Mutations in a helical minibinder against a 2Fe-2S ferredoxin-type domain

The starting design is a 65-residue minibinder with two helices, modelled against a 2Fe-2S ferredoxin-type domain-containing protein from Gammaproteobacteria. Its second helix lies across strands and loops of the target and makes most of the contacts.

Target sequence: MPEIQFQGNSYSLDEKENLLDGLLRQHARAPYSCRAGVCHSCMLRVTAGCVPTEAQSSLTAEQIKKGYILTCQTRVSESLSLALPTRDEVPGVITDLTPVSSTEVTIKVSTRLPFEVSVGEHITLVSNEGFEASYPVADFNEDIQTLECTITRSAGGSPFSIWIHSEAAIGDRLMVIKNG

Starting design: DLQEHYEKELIELIEEFKEAKKNYKEADEEAKEDLRFWMRNLIWAIASYIKELRKLRKAKKLLNQ

Computed backbone of the complex, before any changes:
Amino acid sequence: MPEIQFQGNSYSLDEKENLLDGLLRQHARAPYSCRAGVCHSCMLRVTAGCVPTEAQSSLTAEQIKKGYILTCQTRVSESLSLALPTRDEVPGVITDLTPVSSTEVTIKVSTRLPFEVSVGEHITLVSNEGFEASYPVADFNEDIQTLECTITRSAGGSPFSIWIHSEAAIGDRLMVIKNG
Amino acid sequence: DLQEHYEKELIELIEEFKEAKKNYKEADEEAKEDLRFWMRNLIWAIASYIKELRKLRKAKKLLNQ
Repeated sequence: MPEIQFQGNSYSLDEKENLLDGLLRQHARAPYSCRAGVCHSCMLRVTAGCVPTEAQSSLTAEQIKKGYILTCQTRVSESLSLALPTRDEVPGVITDLTPVSSTEVTIKVSTRLPFEVSVGEHITLVSNEGFEASYPVADFNEDIQTLECTITRSAGGSPFSIWIHSEAAIGDRLMVIKNG
Repeated sequence: DLQEHYEKELIELIEEFKEAKKNYKEADEEAKEDLRFWMRNLIWAIASYIKELRKLRKAKKLLNQ
């Protein structure tokens, strides 16, 4: 019997059972709406196991690359691990600002909502005033959803870098956007 | 006074965060997910209180100039 891992629980499904139906009958908090593969509300991401390609027929190439499937269009044959889609834009709060030099400040930003990012990946930070800039992630603590970036103030620097070096402080809010 | 109240609340939040981190090391996976959620909320609250204290201290400085 295929076993499905989702949100820290294991669900045993019958072979070739509809994935969405099997999760719902066992009271998993699986998202859905139309059940017909049109609205994409049932979309989940495969994190382990063989991605069933028939569940991806209406997805974009980028979604396929990320391992997304439509659970309402999936008939399980093998065990899978599933997660909710990652959000590409989340609110964050500055939890630390540490000057490294006259031209560099390291900041830590914590998000409340899940935000998946790898060290070296570029993200965009947007201030309340709408100033934005992109930086590589220098470190990421997944347990507390806290990322770290070093913000360089260049000659003629962007309004965002000027704000970080002059007025930004712990507790200030910003948006964090995954560049993709 | 309001500043002393916020300082007391901030200390309590920091202590709760330290306790949550300590419990996280020994927790099973279900408890770890709950603790991650709680730690994220504490981090936001701590940052918010630090911001409010900064505003209060700045206001006091301007009034005393």

Binder Y24 and R36 meet target D143, binder W44 rests between target P91 and R112, and binder K51 and R54 pair with target D172. All structures and outcomes come from comparing computational predictions, and none is measured. Each mutant is compared with the parent sequence, meaning the best design so far, and mutations always refer to the binder.

The K21M/Y24F mutant is predicted to bind about as well as the parent sequence. F24 still packs against target D143 but loses the tyrosine's hydrogen bond, while M21 only grazes target I144. That hydrogen bond appears dispensable here. Neither mutation is kept.

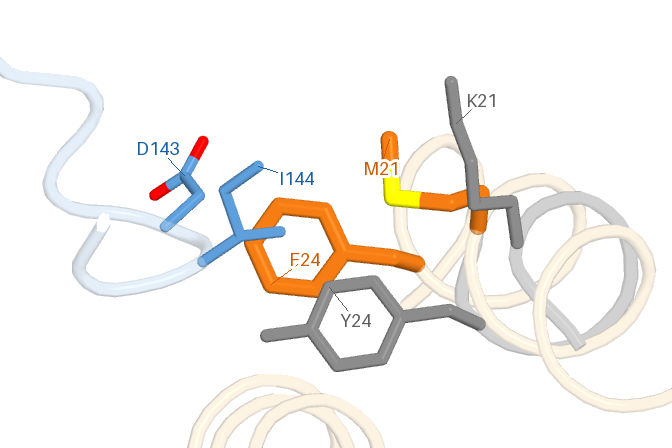
K21M and Y24F beside target D143 and I144, with old side chains in gray, new ones in orange and target residues in blue. Each close-up shows one of several predicted models, with close polar atoms joined by dashes; only those that persist from model to model count as bonds in the text.

The A27G/K51N pair weakens the predicted interaction and is discarded. No reliable pose emerges. Neutral asparagine cannot replace the salt bridge from K51 to target D172, and glycine may loosen the binder's loop, where A27 has no lasting target contact. Either could be responsible.

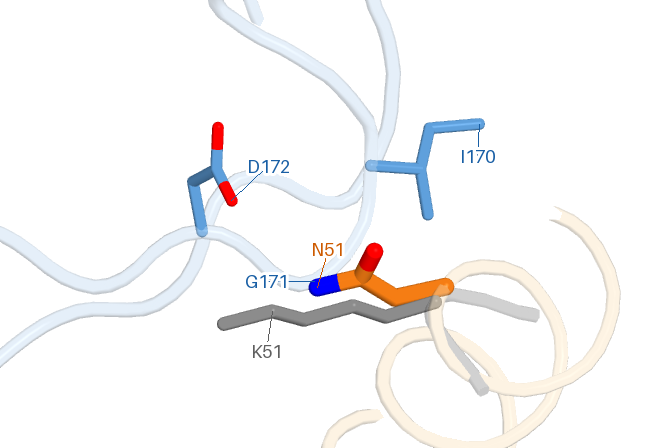
K51N, overlaid on the earlier pose, near target I170, G171 and D172.

N41S with R54K greatly hurts predicted binding, leaving the pose uncertain and the parent sequence unchanged. In the parent, N41 hydrogen-bonds to target R112, while R54 engages target A169, D172 and the I170 backbone. Serine is shorter than asparagine, and lysine offers fewer hydrogen bonds than arginine, so both sites may suffer.

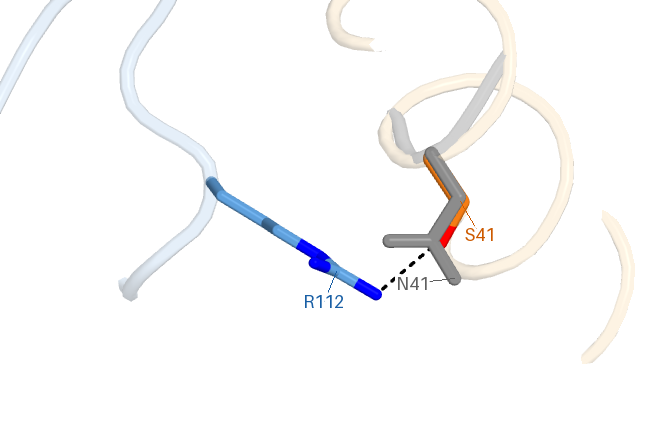
N41S beside target R112.

With Y24F and K51R, the binder is expected to hold the target more tightly. F24 still packs on target D143, and R51 retains the contacts with target G171 and D172. Binder R40 shifts its hydrogen bonding from the backbone of target R112 to that of E142 and D143. Arginine may pair better with the aspartate, although K51R is not tested alone. Both mutations enter the parent sequence.

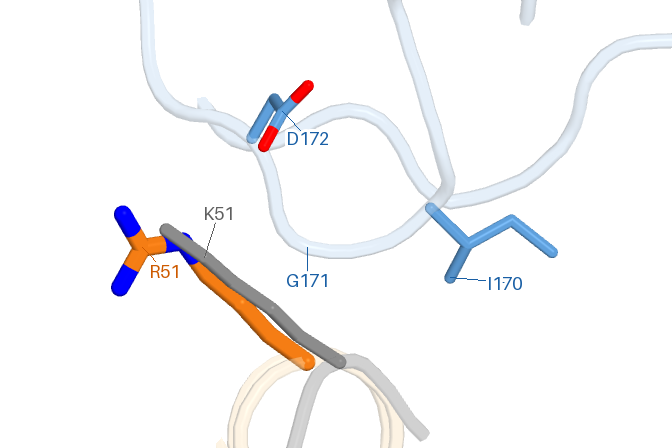
K51R near target I170, G171 and D172.

The M39A mutant is predicted to bind far more weakly and is dropped. M39 packs against target I144 in the parent, and the mutant has no dependable pose. Alanine probably leaves a gap against this hydrophobic side chain, or within the binder itself.

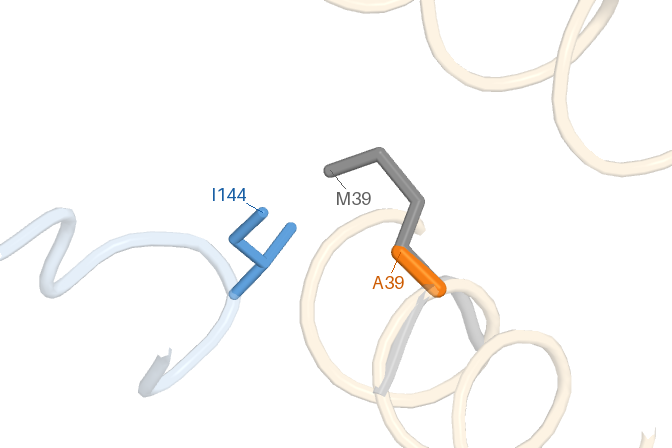
M39A, overlaid on the earlier pose, beside target I144.

W44T strengthens the modelled interaction and is carried forward. Tryptophan covers target P91, G92, V93, R112 and R173, whereas threonine hydrogen-bonds to target S33 and packs on S110. Binder F37 and N41 gain contacts with target Y32, while packing on target I144, V93 and A169 is lost elsewhere. Removing the bulky indole seems to let the helix settle toward the target's Y32 loop.

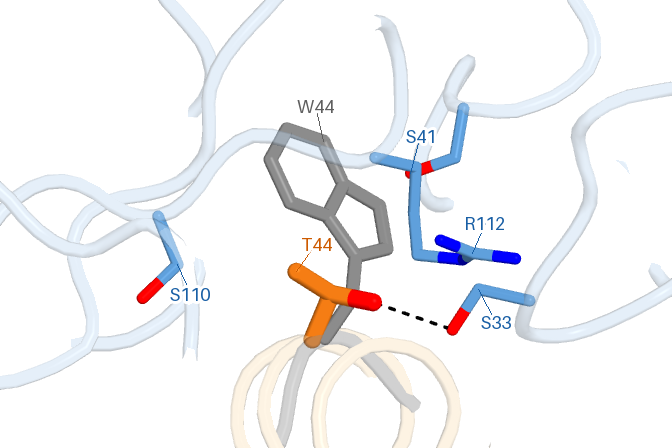
W44T, with the old binder overlaid on the new pose, near target S33, S41, S110 and R112.

A47H with R54K sharply reduces predicted binding and is set aside. The model cannot place this mutant with confidence. Histidine may be too large where A47 meets target T95, and lysine may not reproduce the bonds from R54 to target I170 and D172. R54K also appears in an earlier weakened mutant, again with a partner.

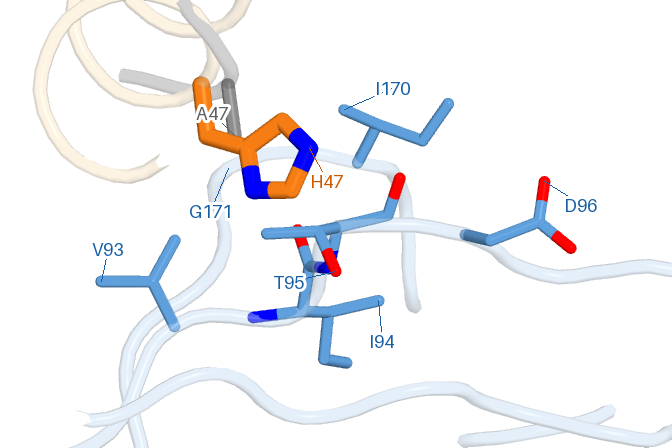
A47H, overlaid on the earlier pose, near target V93, T95 and I170.

Given R40A and T44F, the binder is expected to bind more avidly. A40 only brushes target T111, giving up arginine's contacts with target R112 and E142 through Q145. F44 packs on target P91, G92, V93 and R112, much as tryptophan does but with less bulk. Binder F37 moves onto target P31 and L113, and binder D34 pairs with target R29. The smaller A40 may make room for this arrangement, but the contributions cannot be separated. Both mutations join the parent sequence.

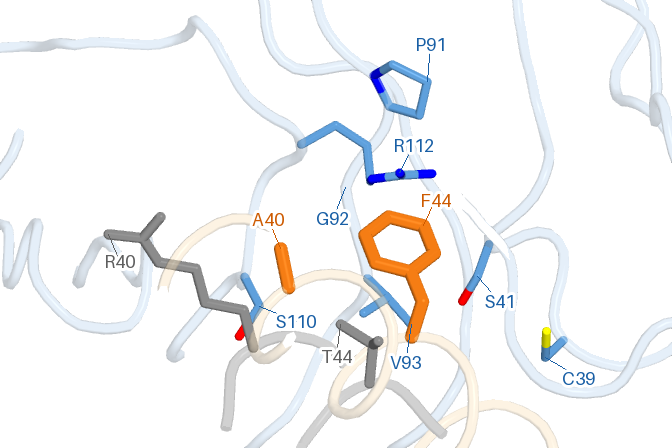
R40A and T44F near target P91, G92, V93, S110 and R112.

The Y49A/I50M mutant binds far more weakly in the prediction and is not retained. Its pose is unresolved. Alanine removes the ring that lies on target C34 and V38, and flexible methionine may fit target I170 less snugly than branched isoleucine.

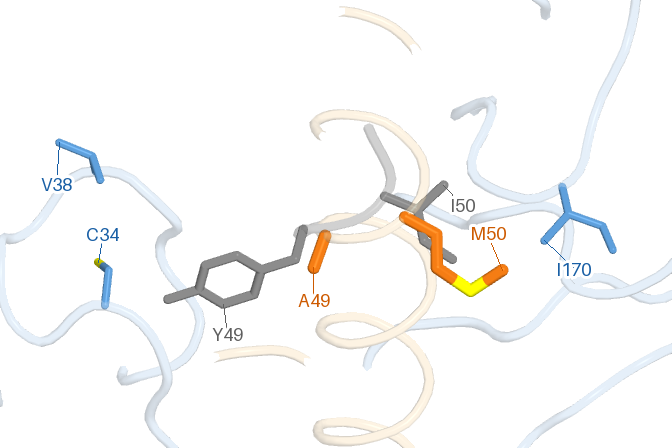
Y49A and I50M near target C34, V38 and I170.

L42R with F44L greatly weakens the computed interaction, and no credible pose remains. L42 has only marginal contact with target S33, so a charge here may disturb the binder's own packing. Leucine also lacks the flat face that F44 presents to target G92 and V93. The parent sequence stands.

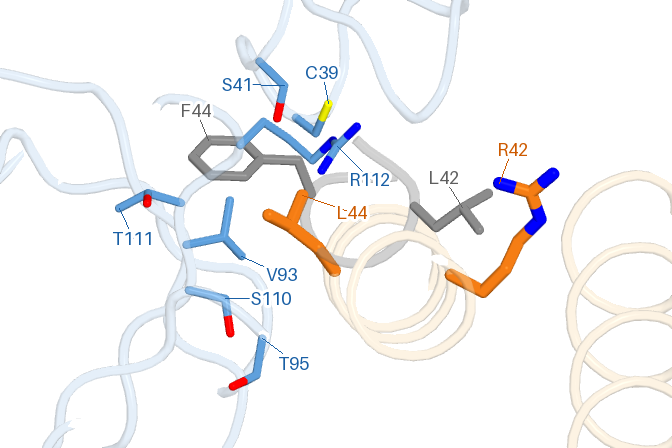
L42R and F44L near target S41, V93, S110 and R112.

R54A causes a large loss of predicted binding and is rejected. Alanine gives up the packing on target A169, the hydrogen bond to the I170 backbone and the salt bridge to D172. Binder N41 also loses contact with target P31 and S41, and new packing by binder F44 and R51 does not compensate. This single mutation suggests that R54 anchors the helix.

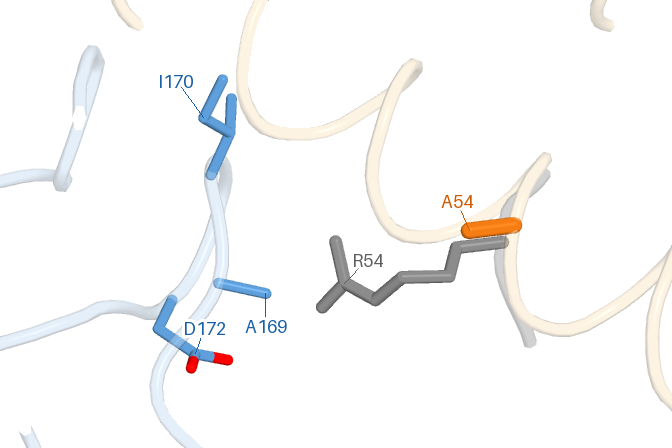
R54A near target A169, I170 and D172.

With D34R and R36Y, the binder is expected to bind far less avidly, and its placement becomes uncertain. D34R sets a positive charge opposite target R29, while R36Y removes the charge that pairs with target D143. Losing both salt bridges plausibly explains the result. Neither mutation is kept.

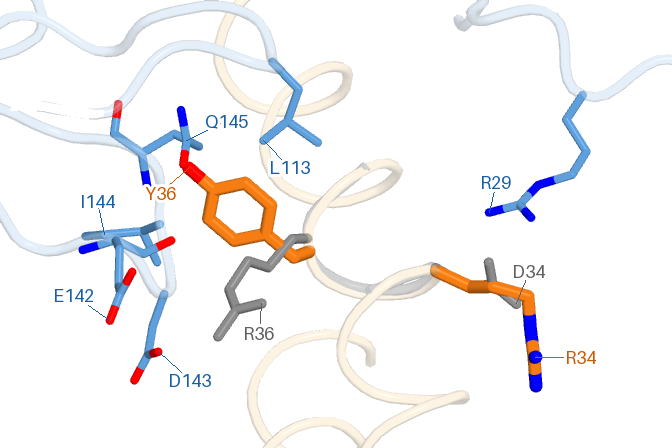
D34R and R36Y, overlaid on the earlier pose, near target R29, E142 and D143.

The N41F mutant is predicted to bind much more weakly and is discarded. In the parent, N41 nestles against target P31, Y32 and S41 and hydrogen-bonds to the Y32 backbone and R112. The mutant finds no reliable pose, probably because a phenyl ring crowds this site and cannot make the amide's hydrogen bonds.

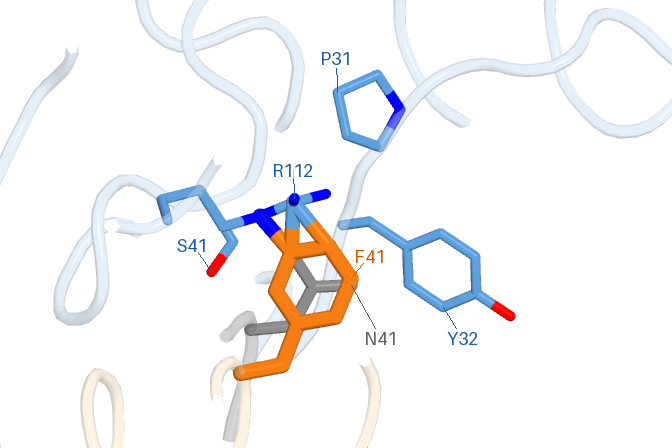
N41F among target P31, Y32, S41 and R112.

L13F strengthens the predicted interaction and enters the parent sequence. Leucine hardly reaches target S33, whereas phenylalanine packs on both S33 and C34. Binder N41 gains a backbone hydrogen bond to target S33, and binder F44 trades target P91 for S110 and T111. The larger ring appears to bridge a gap between the first helix and the target loop.

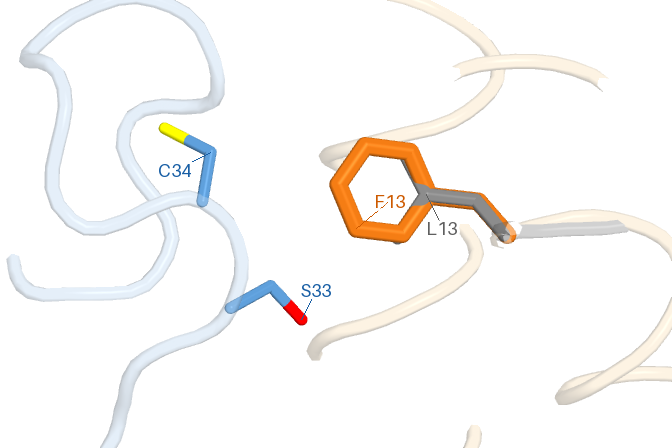
L13F beside target S33 and C34.

F44M with A45V greatly hurts predicted binding and is dropped. No trustworthy pose is obtained. Methionine may not match the broad packing of F44, which includes target H40, V93 and R112, and valine may crowd target C39 where alanine fits.

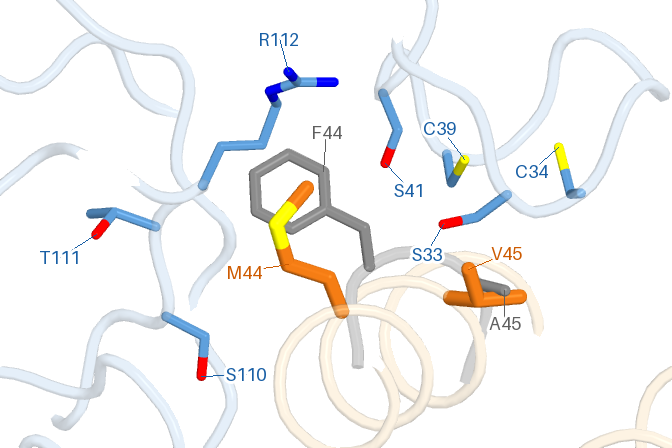
F44M and A45V near target C39, S41, S110 and R112.

With F24Y and F44L, the binder is expected to bind far less tightly. Y24 regains its hydrogen bond to target D143, but L44 retains only target V93 from the phenylalanine's contacts. The salt bridge of binder R36 and hydrogen bonds from binder A40 and N41 also disappear. Since exchanging Y24 and F24 makes little difference in the K21M/Y24F mutant, F44L is the likelier cause. The parent sequence is retained.

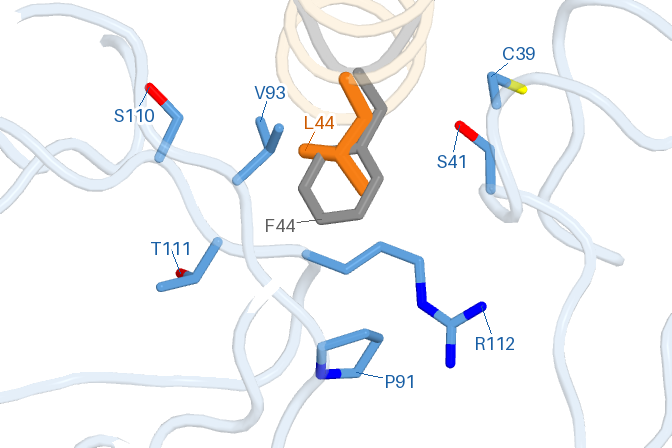
F44L near target V93, S110, T111 and R112.

The I43N mutant and the parent sequence are predicted to bind about equally. Isoleucine packs on target I144, whereas asparagine hydrogen-bonds to the I144 backbone and target S110. Binder A40 and N41 lose their hydrogen bonds to target R112, so gains and losses may cancel. The mutation is not adopted.

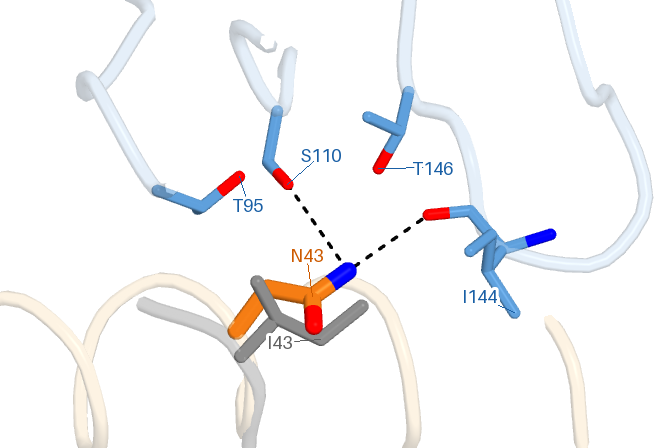
I43N near target S110 and I144.

The best design carries L13F, Y24F, R40A, W44F (by way of threonine) and K51R. It has a confidently modelled interface and is predicted to bind far better than the starting design.

Final design: DLQEHYEKELIEFIEEFKEAKKNFKEADEEAKEDLRFWMANLIFAIASYIRELRKLRKAKKLLNQ

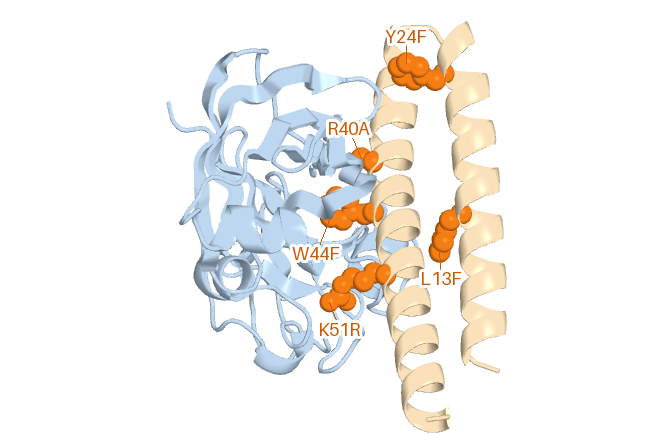
The final complex, with the target in pale blue, the binder in pale orange and side chains that differ from the start as orange spheres.

Against this target, the predictions favor a helix with a closely packed center and charge pairs at both ends. Single mutations give the clearest support to binder R54 at target I170 and D172, to the small polar N41 beside target Y32 and R112, and to F13 against target S33 and C34. M39 is also preferred to alanine, although its contact with target I144 does not persist. Paired mutations suggest phenylalanine at binder position 44 over target G92 and V93, together with alanine at 40. They also support binder D34 opposite target R29, R36 opposite D143 and R51 opposite D172.

More tentatively, the predictions favor small side chains at binder positions 45 and 47 and the hydrophobic packing of Y49 and I50, while position 43 accepts isoleucine or asparagine. They disfavor a bulky ring at 41 and alanine at 39 or 54. With less certainty, they also argue against disrupting the salt bridges or replacing F44 with leucine or methionine.